Reading mutations in an antibody Fv against an Acidimicrobiaceae thiamine-binding domain protein

The target, a thiamine-binding protein domain-containing protein from an Acidimicrobiaceae bacterium (possibly just one domain of it): MLSRMRIEFTIEPWVEGGHPPYVVAAVSTAEASGLDIDLGPFGTGVEGPADELYRLVPSVLEAAMTAGAERVSLQISWVPDR

The starting Fv: VH: EVKLEESGGGLVQPGGSMKLSCVASGFTFDHRRMNWVRQSPEKGLDWVAEIRYRSQNYVTHYAESVKGRFTISRDDSKNSVYLQMNNLRPEDTGIYYCTPIKNGILYWGQGTLVTVSA VL: DVVMTQTPLSLPVSLGDQASISCRSSQSVNPQLLSLRFHWFLQKPGQSPKLLIYKASNRASGVPERFSGSGSGTDFTLKISRVEAEDLGVYFCSQMLQYPFTFGGGTKLEIK

Co-folded model of the target and the binder:
Amino acid sequence: MLSRMRIEFTIEPWVEGGHPPYVVAAVSTAEASGLDIDLGPFGTGVEGPADELYRLVPSVLEAAMTAGAERVSLQISWVPDR
Amino acid sequence: EVKLEESGGGLVQPGGSMKLSCVASGFTFDHRRMNWVRQSPEKGLDWVAEIRYRSQNYVTHYAESVKGRFTISRDDSKNSVYLQMNNLRPEDTGIYYCTPIKNGILYWGQGTLVTVSA
Amino acid sequence: DVVMTQTPLSLPVSLGDQASISCRSSQSVNPQLLSLRFHWFLQKPGQSPKLLIYKASNRASGVPERFSGSGSGTDFTLKISRVEAEDLGVYFCSQMLQYPFTFGGGTKLEIK
Repeated sequence: MLSRMRIEFTIEPWVEGGHPPYVVAAVSTAEASGLDIDLGPFGTGVEGPADELYRLVPSVLEAAMTAGAERVSLQISWVPDR
Repeated sequence: EVKLEESGGGLVQPGGSMKLSCVASGFTFDHRRMNWVRQSPEKGLDWVAEIRYRSQNYVTHYAESVKGRFTISRDDSKNSVYLQMNNLRPEDTGIYYCTPIKNGILYWGQGTLVTVSA
Repeated sequence: DVVMTQTPLSLPVSLGDQASISCRSSQSVNPQLLSLRFHWFLQKPGQSPKLLIYKASNRASGVPERFSGSGSGTDFTLKISRVEAEDLGVYFCSQMLQYPFTFGGGTKLEIK
């Protein structure tokens, strides 16, 4: 039974040399989850139990869009447990 | 809760080789990035290498000072991470810590001493 | 590489004094995100480093309220309001945002 997922999200527009308020809002929301957060210059990866990720996604999307993001792109995949 | 047990250090001559091991518990090992960080009196704390986990294709990163000489690896079935060190130099002397990342923060074991001396 | 510069390198104090330690990064690709990956560690004599302050301003579990972290962008400060004997040791700042991960050179807090 698969129980873990990975989501990767990117938030546009991308700005070289800095992170706009909508990126900070989304990342801060993801950080508050306590999940393993892979913070990169071009996107953010989050891996964890599927039920926690299903709850996290709407919060991240709302935080980003409310802070002025024009687009959020999201990929979701199952992660084998072992 | 996080427990880390480094081993494999000792005295080695310049140009020699050594393999460090770290056994981890108290967290989901196969879902966490694993690192080695070293400490010497002269250079302080010095990040060495990181290995990602299976869903990230075990991607590795190395400090420039060790590229081509050191290889980080892991065995998820044994909750273990390794550091193969080749062509050792006196400046590689230090205490080597196995340091998982959890929530963007390094956790530290007690370390294993590597001494590279003629 | 991001160079983390700590000042001072040695900080002699009397017990009960306030102590202040500064850490500055040489560059920031993302100064707003750096604070989310900026941490202070304390290494007491004979021990490995231990987390003190994470994400610039959050005290780790069991860390007394006399420790406070602040800062943003590239400039960060650790303050101890009233130094006690158990606070002595070496303080390291760190950044875990960009490879290679880098540490400050350390600040040794010691009794005058």

The site combines a helix carrying V24, V27 and E31, acidic strands carrying D36, D38 and E47, and nearby loops. The heavy chain (HC) mainly faces the strands, while the light chain (LC) covers the helix, H19 and L39. Residues without HC or LC belong to the target, and numbering runs sequentially along each chain, with no antibody scheme.

Every structure and every verdict on binding here is computed, and none comes from an experiment. Each design is compared with the template, meaning the best design so far.

Design 1 combines HC D30G, HC G104L and LC Q32Y. HC D30 forms a salt bridge with R82, HC G104 has no stable contact, and LC Q32 rests against V24. The predicted effect is negative, and the Fv can no longer be placed reliably. The lost charge pair or the added bulk could be responsible, so the starting Fv stays as the template.

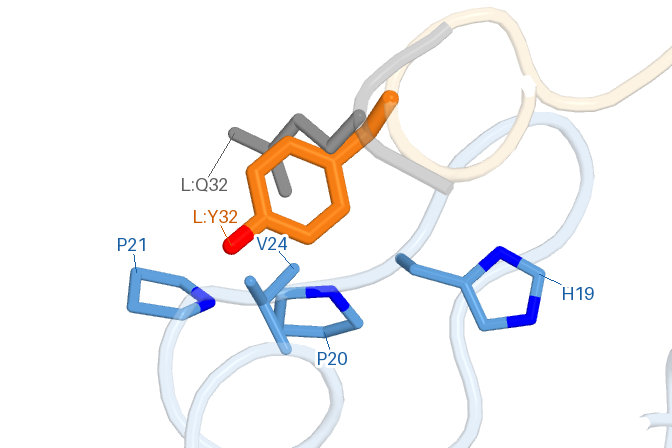
LC Q32Y overlaid on the template's pose near H19, P20, P21 and V24, with the old side chain gray, the new one orange and target residues blue. Here and below, any dashes link polar atoms that lie close in one sampled model; only those that persist from model to model count as bonds in the text.

Design 2 is HC N103L, at a CDR-H3 asparagine that only grazes E31, G34, L35 and D36. The modelled interface is essentially unchanged. Leucine finds no lasting contact, which suggests that this side chain contributes little in the current pose, and it is not kept.

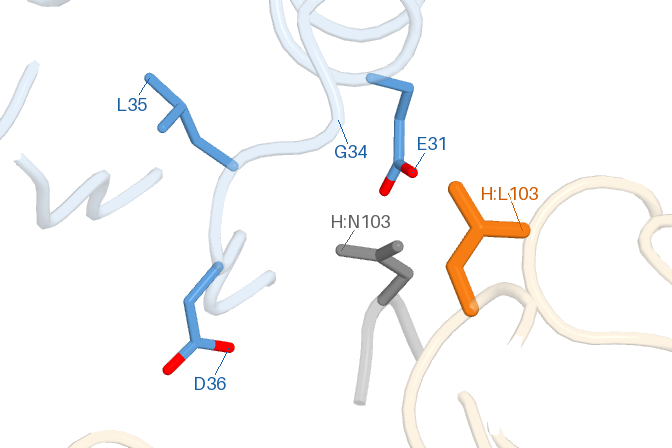
HC N103L beside E31, G34, L35 and D36.

Design 3 pairs HC Y53A with LC K55H. The tyrosine hydrogen bonds to D36 and the lysine forms a salt bridge with E31. The modelled interface deteriorates, leaving no dependable pose. Alanine has no hydroxyl, and histidine is shorter than lysine and mostly neutral, so either may leave a target carboxylate short of a partner.

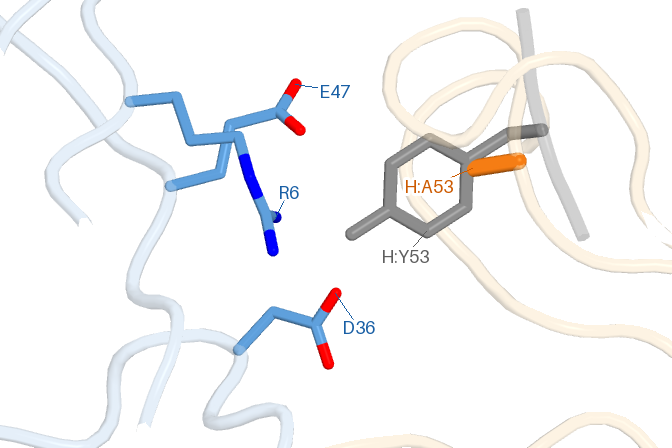
HC Y53A overlaid on the template's pose, with R6, D36 and E47.

Design 4 tries HC Y53D and LC L33G, changing the same D36 partner and a leucine that lies against H19 and V27. Here the predicted effect is negative, with the binding mode uncertain. Plausibly the aspartate is repelled by the acidic strand, or glycine leaves a hydrophobic patch uncovered.

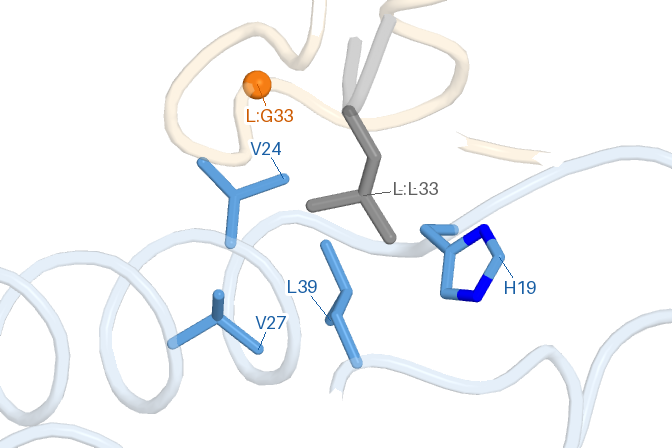
LC L33G overlaid on the template's pose, with H19, V24, V27 and L39.

Design 5 makes LC Q32E, LC L36F and LC L97V, whose original side chains touch V24, V27 and L39 respectively. The modelled interface improves, and this becomes the template. The pose shifts: LC E32 stays against V24, LC F36 lies across S28 and E31, and LC V97 merely brushes H19. HC R33 gains a hydrogen bond to the L39 backbone, HC Y53 now engages R6 and D38, and HC H31 stops leaning on R4. A broad ring may suit the helix surface, but no single mutation can take the credit.

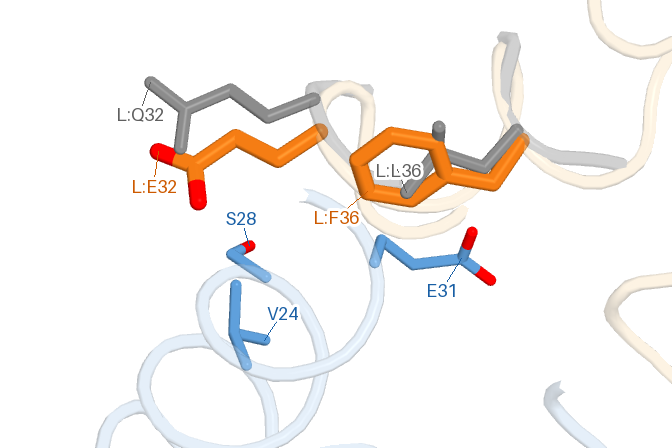
LC Q32E and LC L36F with V24, S28 and E31, the old binder superposed on the new pose.

Design 6 introduces HC Y53R and LC F36T. The tyrosine now hydrogen bonds to R6 and D38, while the phenylalanine covers S28 and E31. The predicted effect is strongly negative, and no trustworthy pose emerges. Arginine might look like a partner for D38, but it would also bring positive charge close to R6. Threonine, meanwhile, probably covers too little of the helix.

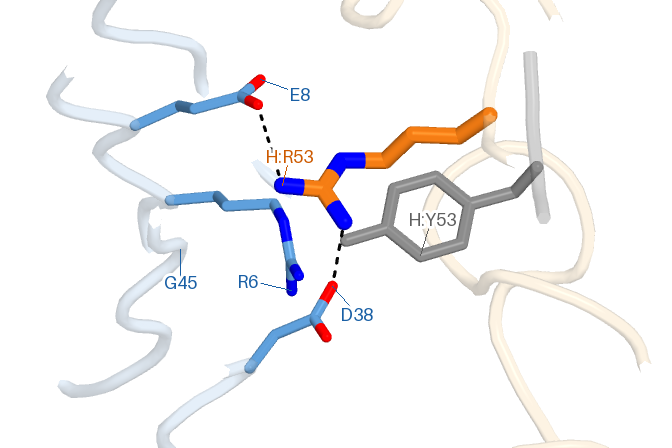
HC Y53R among R6, E8, D38 and G45.

Design 7 carries HC Y53F, LC L33N and LC V97S. Besides the R6 and D38 partner, this changes the leucine sitting among H19, V24 and V27 and the valine that skims H19. The modelled interface deteriorates sharply, with no clear placement on the target. Phenylalanine lacks the hydrogen-bonding hydroxyl, and asparagine is a polar substitute at a greasy patch, so there is more than one likely cause.

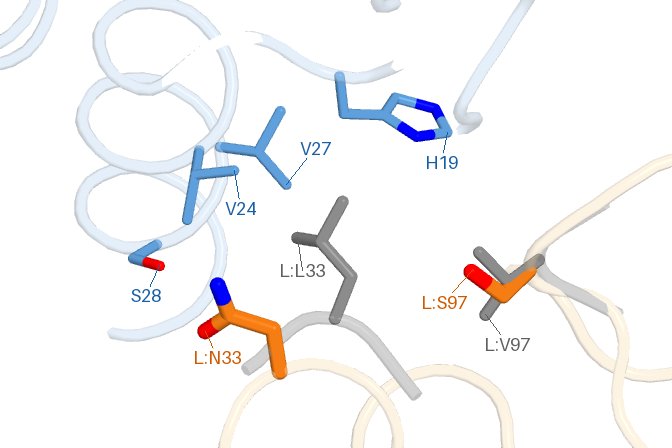
LC L33N and LC V97S overlaid on the template's pose, with H19, V24, V27 and S28.

Design 8 is HC R32F alone, replacing an arginine that forms a salt bridge with D36. The predicted effect is negative, and the pose becomes unreliable. With nothing else changed, the loss belongs to this substitution, presumably because a nonpolar ring cannot satisfy the carboxylate.

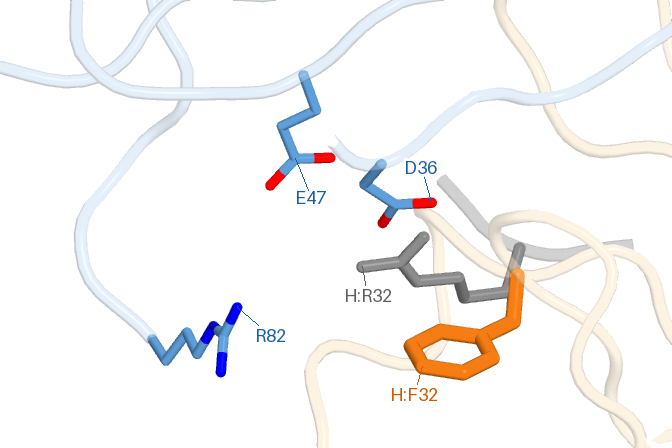
HC R32F overlaid on the template's pose, with D36, E47 and R82.

Design 9 combines HC N103S, HC G104S and LC L33M. HC N103 now rests on D36, with a backbone hydrogen bond between them, HC G104 grazes I37, and LC L33 fills its patch at H19, V24 and V27. The modelled interface deteriorates and the docking is left in doubt. These are mild substitutions, and the contacts do not reveal which is at fault.

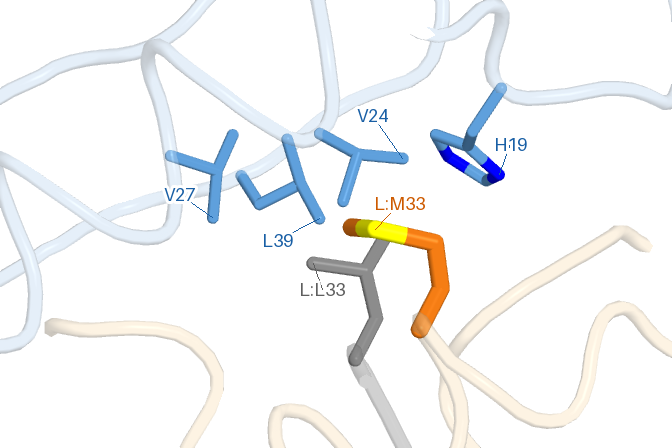
LC L33M with H19, V24, V27 and L39.

Design 10 is HC R52I. The arginine forms a salt bridge with D38 and lies against P41. The predicted effect is strongly positive, making this the new template. Isoleucine keeps the P41 contact and gives up the salt bridge, while HC H31 settles against R6, HC S55 hydrogen bonds to E8 and HC K102 pairs with D36. A compact hydrophobe probably suits the proline ring better and lets neighbouring residues close in. A salt bridge can evidently be worth less in the prediction than the room it takes up.

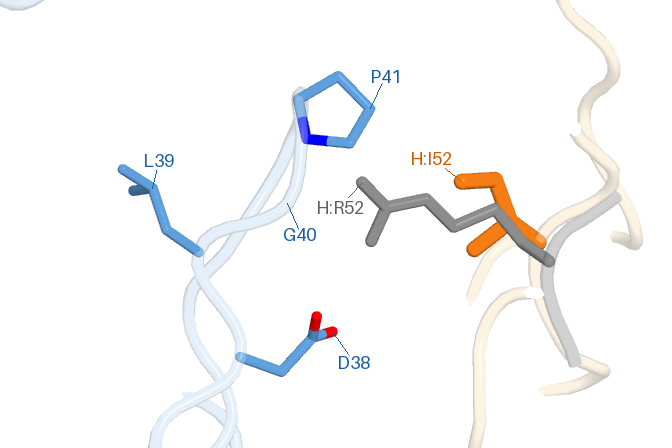
HC R52I next to D38, L39, G40 and P41.

Design 11 makes HC S55G, LC F36Y and LC R37D. The serine bonds to E8, the phenylalanine covers S28 and E31, and the arginine both pairs with E31 and bonds to the I37 backbone. The modelled interface deteriorates badly. LC Y36 adds contact with V27 and a hydrogen bond to S28, but HC G55 hardly reaches E8 and LC D37 holds nothing consistently. HC I52 also leaves P41, and HC Q56 loses its bond to E8. Likely costs are the missing serine hydroxyl and a new negative charge near E31 and D38.

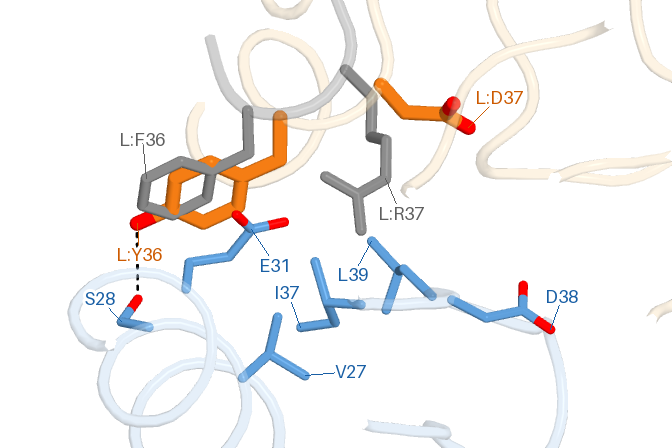
LC F36Y and LC R37D with V27, S28, E31, I37, D38 and L39.

Design 12 pairs HC F29A, at a position with no stable target contact, with HC I52V, at the P41 contact. The modelled interface improves, and both mutations pass into the template. Valine still meets P41 and alanine remains out of contact. HC Q56 gains packing and a backbone hydrogen bond at F42, and HC Y53 moves its packing from R6 to D38, although the HC K102 salt bridge goes. The smaller side chains may let the HC loops settle differently, but their contributions cannot be separated.

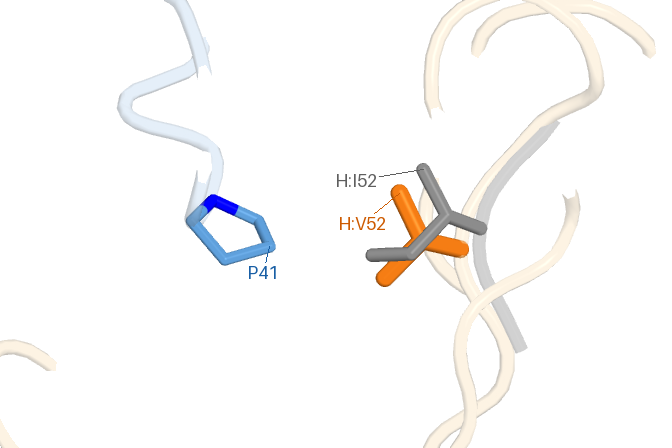
HC I52V beside P41.

Design 13 tries HC H31S and HC Q56E. The histidine leans on R6, while the glutamine touches F42 and hydrogen bonds to E8 and the backbone of F42 and G43. The predicted effect is negative. Serine scarcely reaches R6, glutamate puts a like charge beside E8, and HC T28 loses a hydrogen bond to R82. Repulsion in place of an amide donor is a plausible explanation, though the lost histidine packing may contribute.

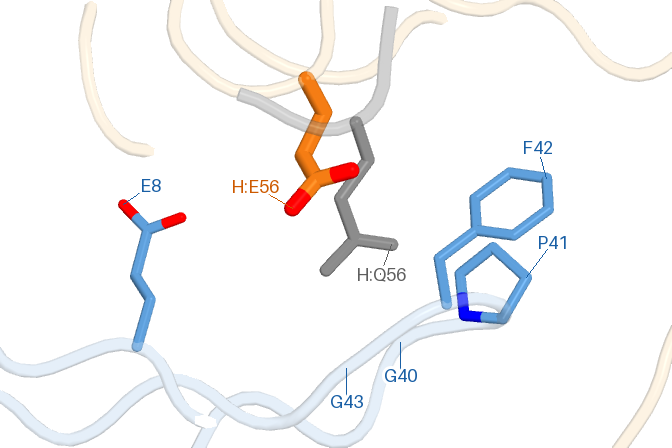
HC Q56E with E8, G40, P41, F42 and G43.

Design 14 introduces HC S55Y, LC L33Y and LC V97T, at the serine bonded to E8, the leucine on the helix patch and the valine skimming H19. The modelled interface deteriorates greatly, with no convincing pose. Either tyrosine could be too large for the space it inherits.

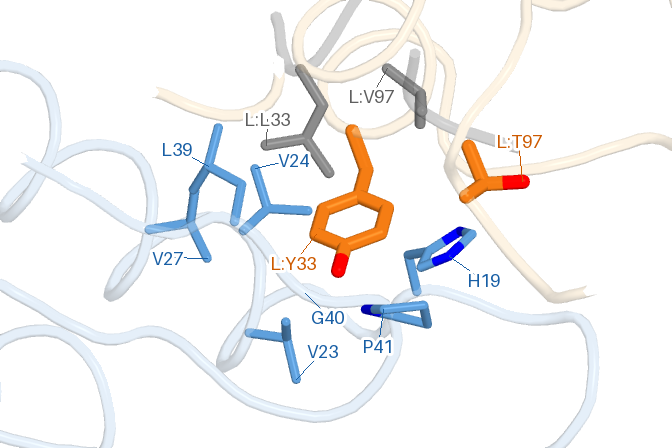
LC L33Y and LC V97T with H19, V23, V24, V27, L39, G40 and P41.

Design 15 combines HC T28S, HC N103I and LC L33I. The threonine touches and bonds to R82, the asparagine lies on D36 and bonds to the I37 backbone, and the leucine meets H19, V24 and V27. The predicted effect is strongly negative, and the Fv has no well-defined position. HC N103 is more engaged than when leucine was tolerated there, so a hydrophobe may now cost more, but the other two mutations remain suspects.

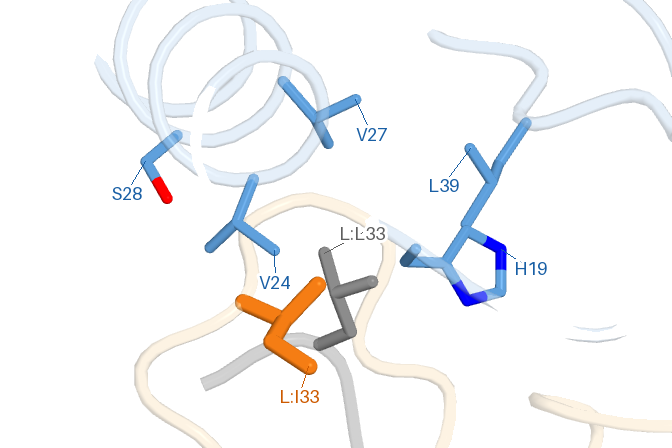
LC L33I overlaid on the template's pose, with H19, V24, V27, S28 and L39.

Design 16 is LC R37T, at the arginine that reaches E31 and the I37 backbone. The predicted effect is about neutral, so the template keeps arginine. Threonine makes no lasting contact, but HC K102 regains D36 and LC F36 picks up V27, perhaps compensating. This suggests that losing the arginine does not by itself explain design 11.

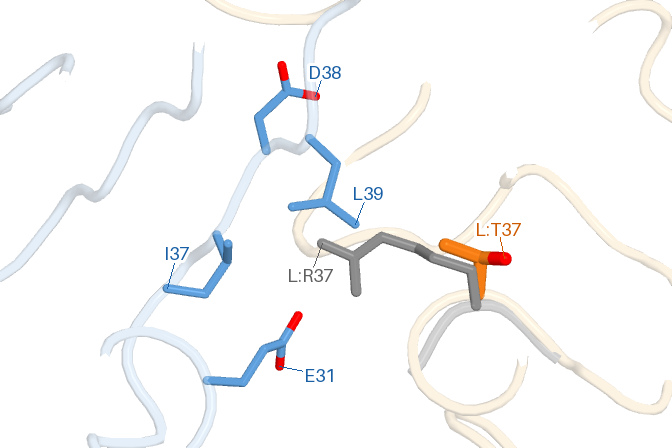
LC R37T with E31, I37, D38 and L39.

Design 17 is HC Q56N, shortening the amide that engages E8, F42 and G43. The modelled interface holds level, and the template stands. Asparagine retains the E8 hydrogen bond and F42 packing but not the backbone bonds, while HC Y53 returns to R6. A neutral amide seems to matter more than its exact length.

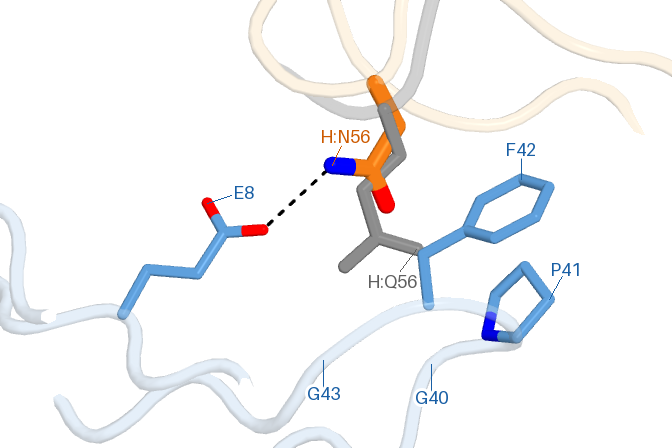
HC Q56N with E8, G40, P41, F42 and G43.

The best design overall is design 12, which differs from the start by HC F29A, HC R52V, LC Q32E, LC L36F and LC L97V. Its modelled interface is confidently placed and much improved over the original.

Its sequence: VH: EVKLEESGGGLVQPGGSMKLSCVASGFTADHRRMNWVRQSPEKGLDWVAEIVYRSQNYVTHYAESVKGRFTISRDDSKNSVYLQMNNLRPEDTGIYYCTPIKNGILYWGQGTLVTVSA VL: DVVMTQTPLSLPVSLGDQASISCRSSQSVNPELLSFRFHWFLQKPGQSPKLLIYKASNRASGVPERFSGSGSGTDFTLKISRVEAEDLGVYFCSQMVQYPFTFGGGTKLEIK

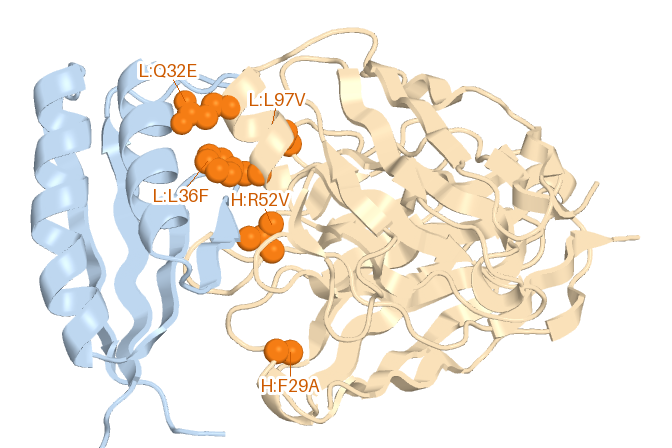
The whole final complex, with the target pale blue, the binder pale orange and side chains that differ from the start as orange spheres.

For this target, the predictions favor positive charges and hydrogen bond donors along the acidic strands. HC R32 pairs with D36 and E47, HC R33 and HC Y53 engage D38, HC N103 lies along D36 and I37, and HC S55 and an amide at HC 56 serve E8. At P41 they favor a compact hydrophobe, isoleucine or valine at HC 52, with HC V59 against neighbouring F42. The HC T28 region holds R82.

On the helix, the favored arrangement is LC L33 against H19, V24 and V27, LC F36 over S28 and E31, LC E32 at V24 and S28, and LC K55 paired with E31, while LC R37 can give way to threonine. Every design replacing LC L33 or HC Y53 fares worse, although always with other mutations present. The predictions argue against arginine at HC 52 and phenylalanine at HC 32 and, less cleanly, against acids facing E8, D36 or E31 and bulky rings at HC 55 or LC 33.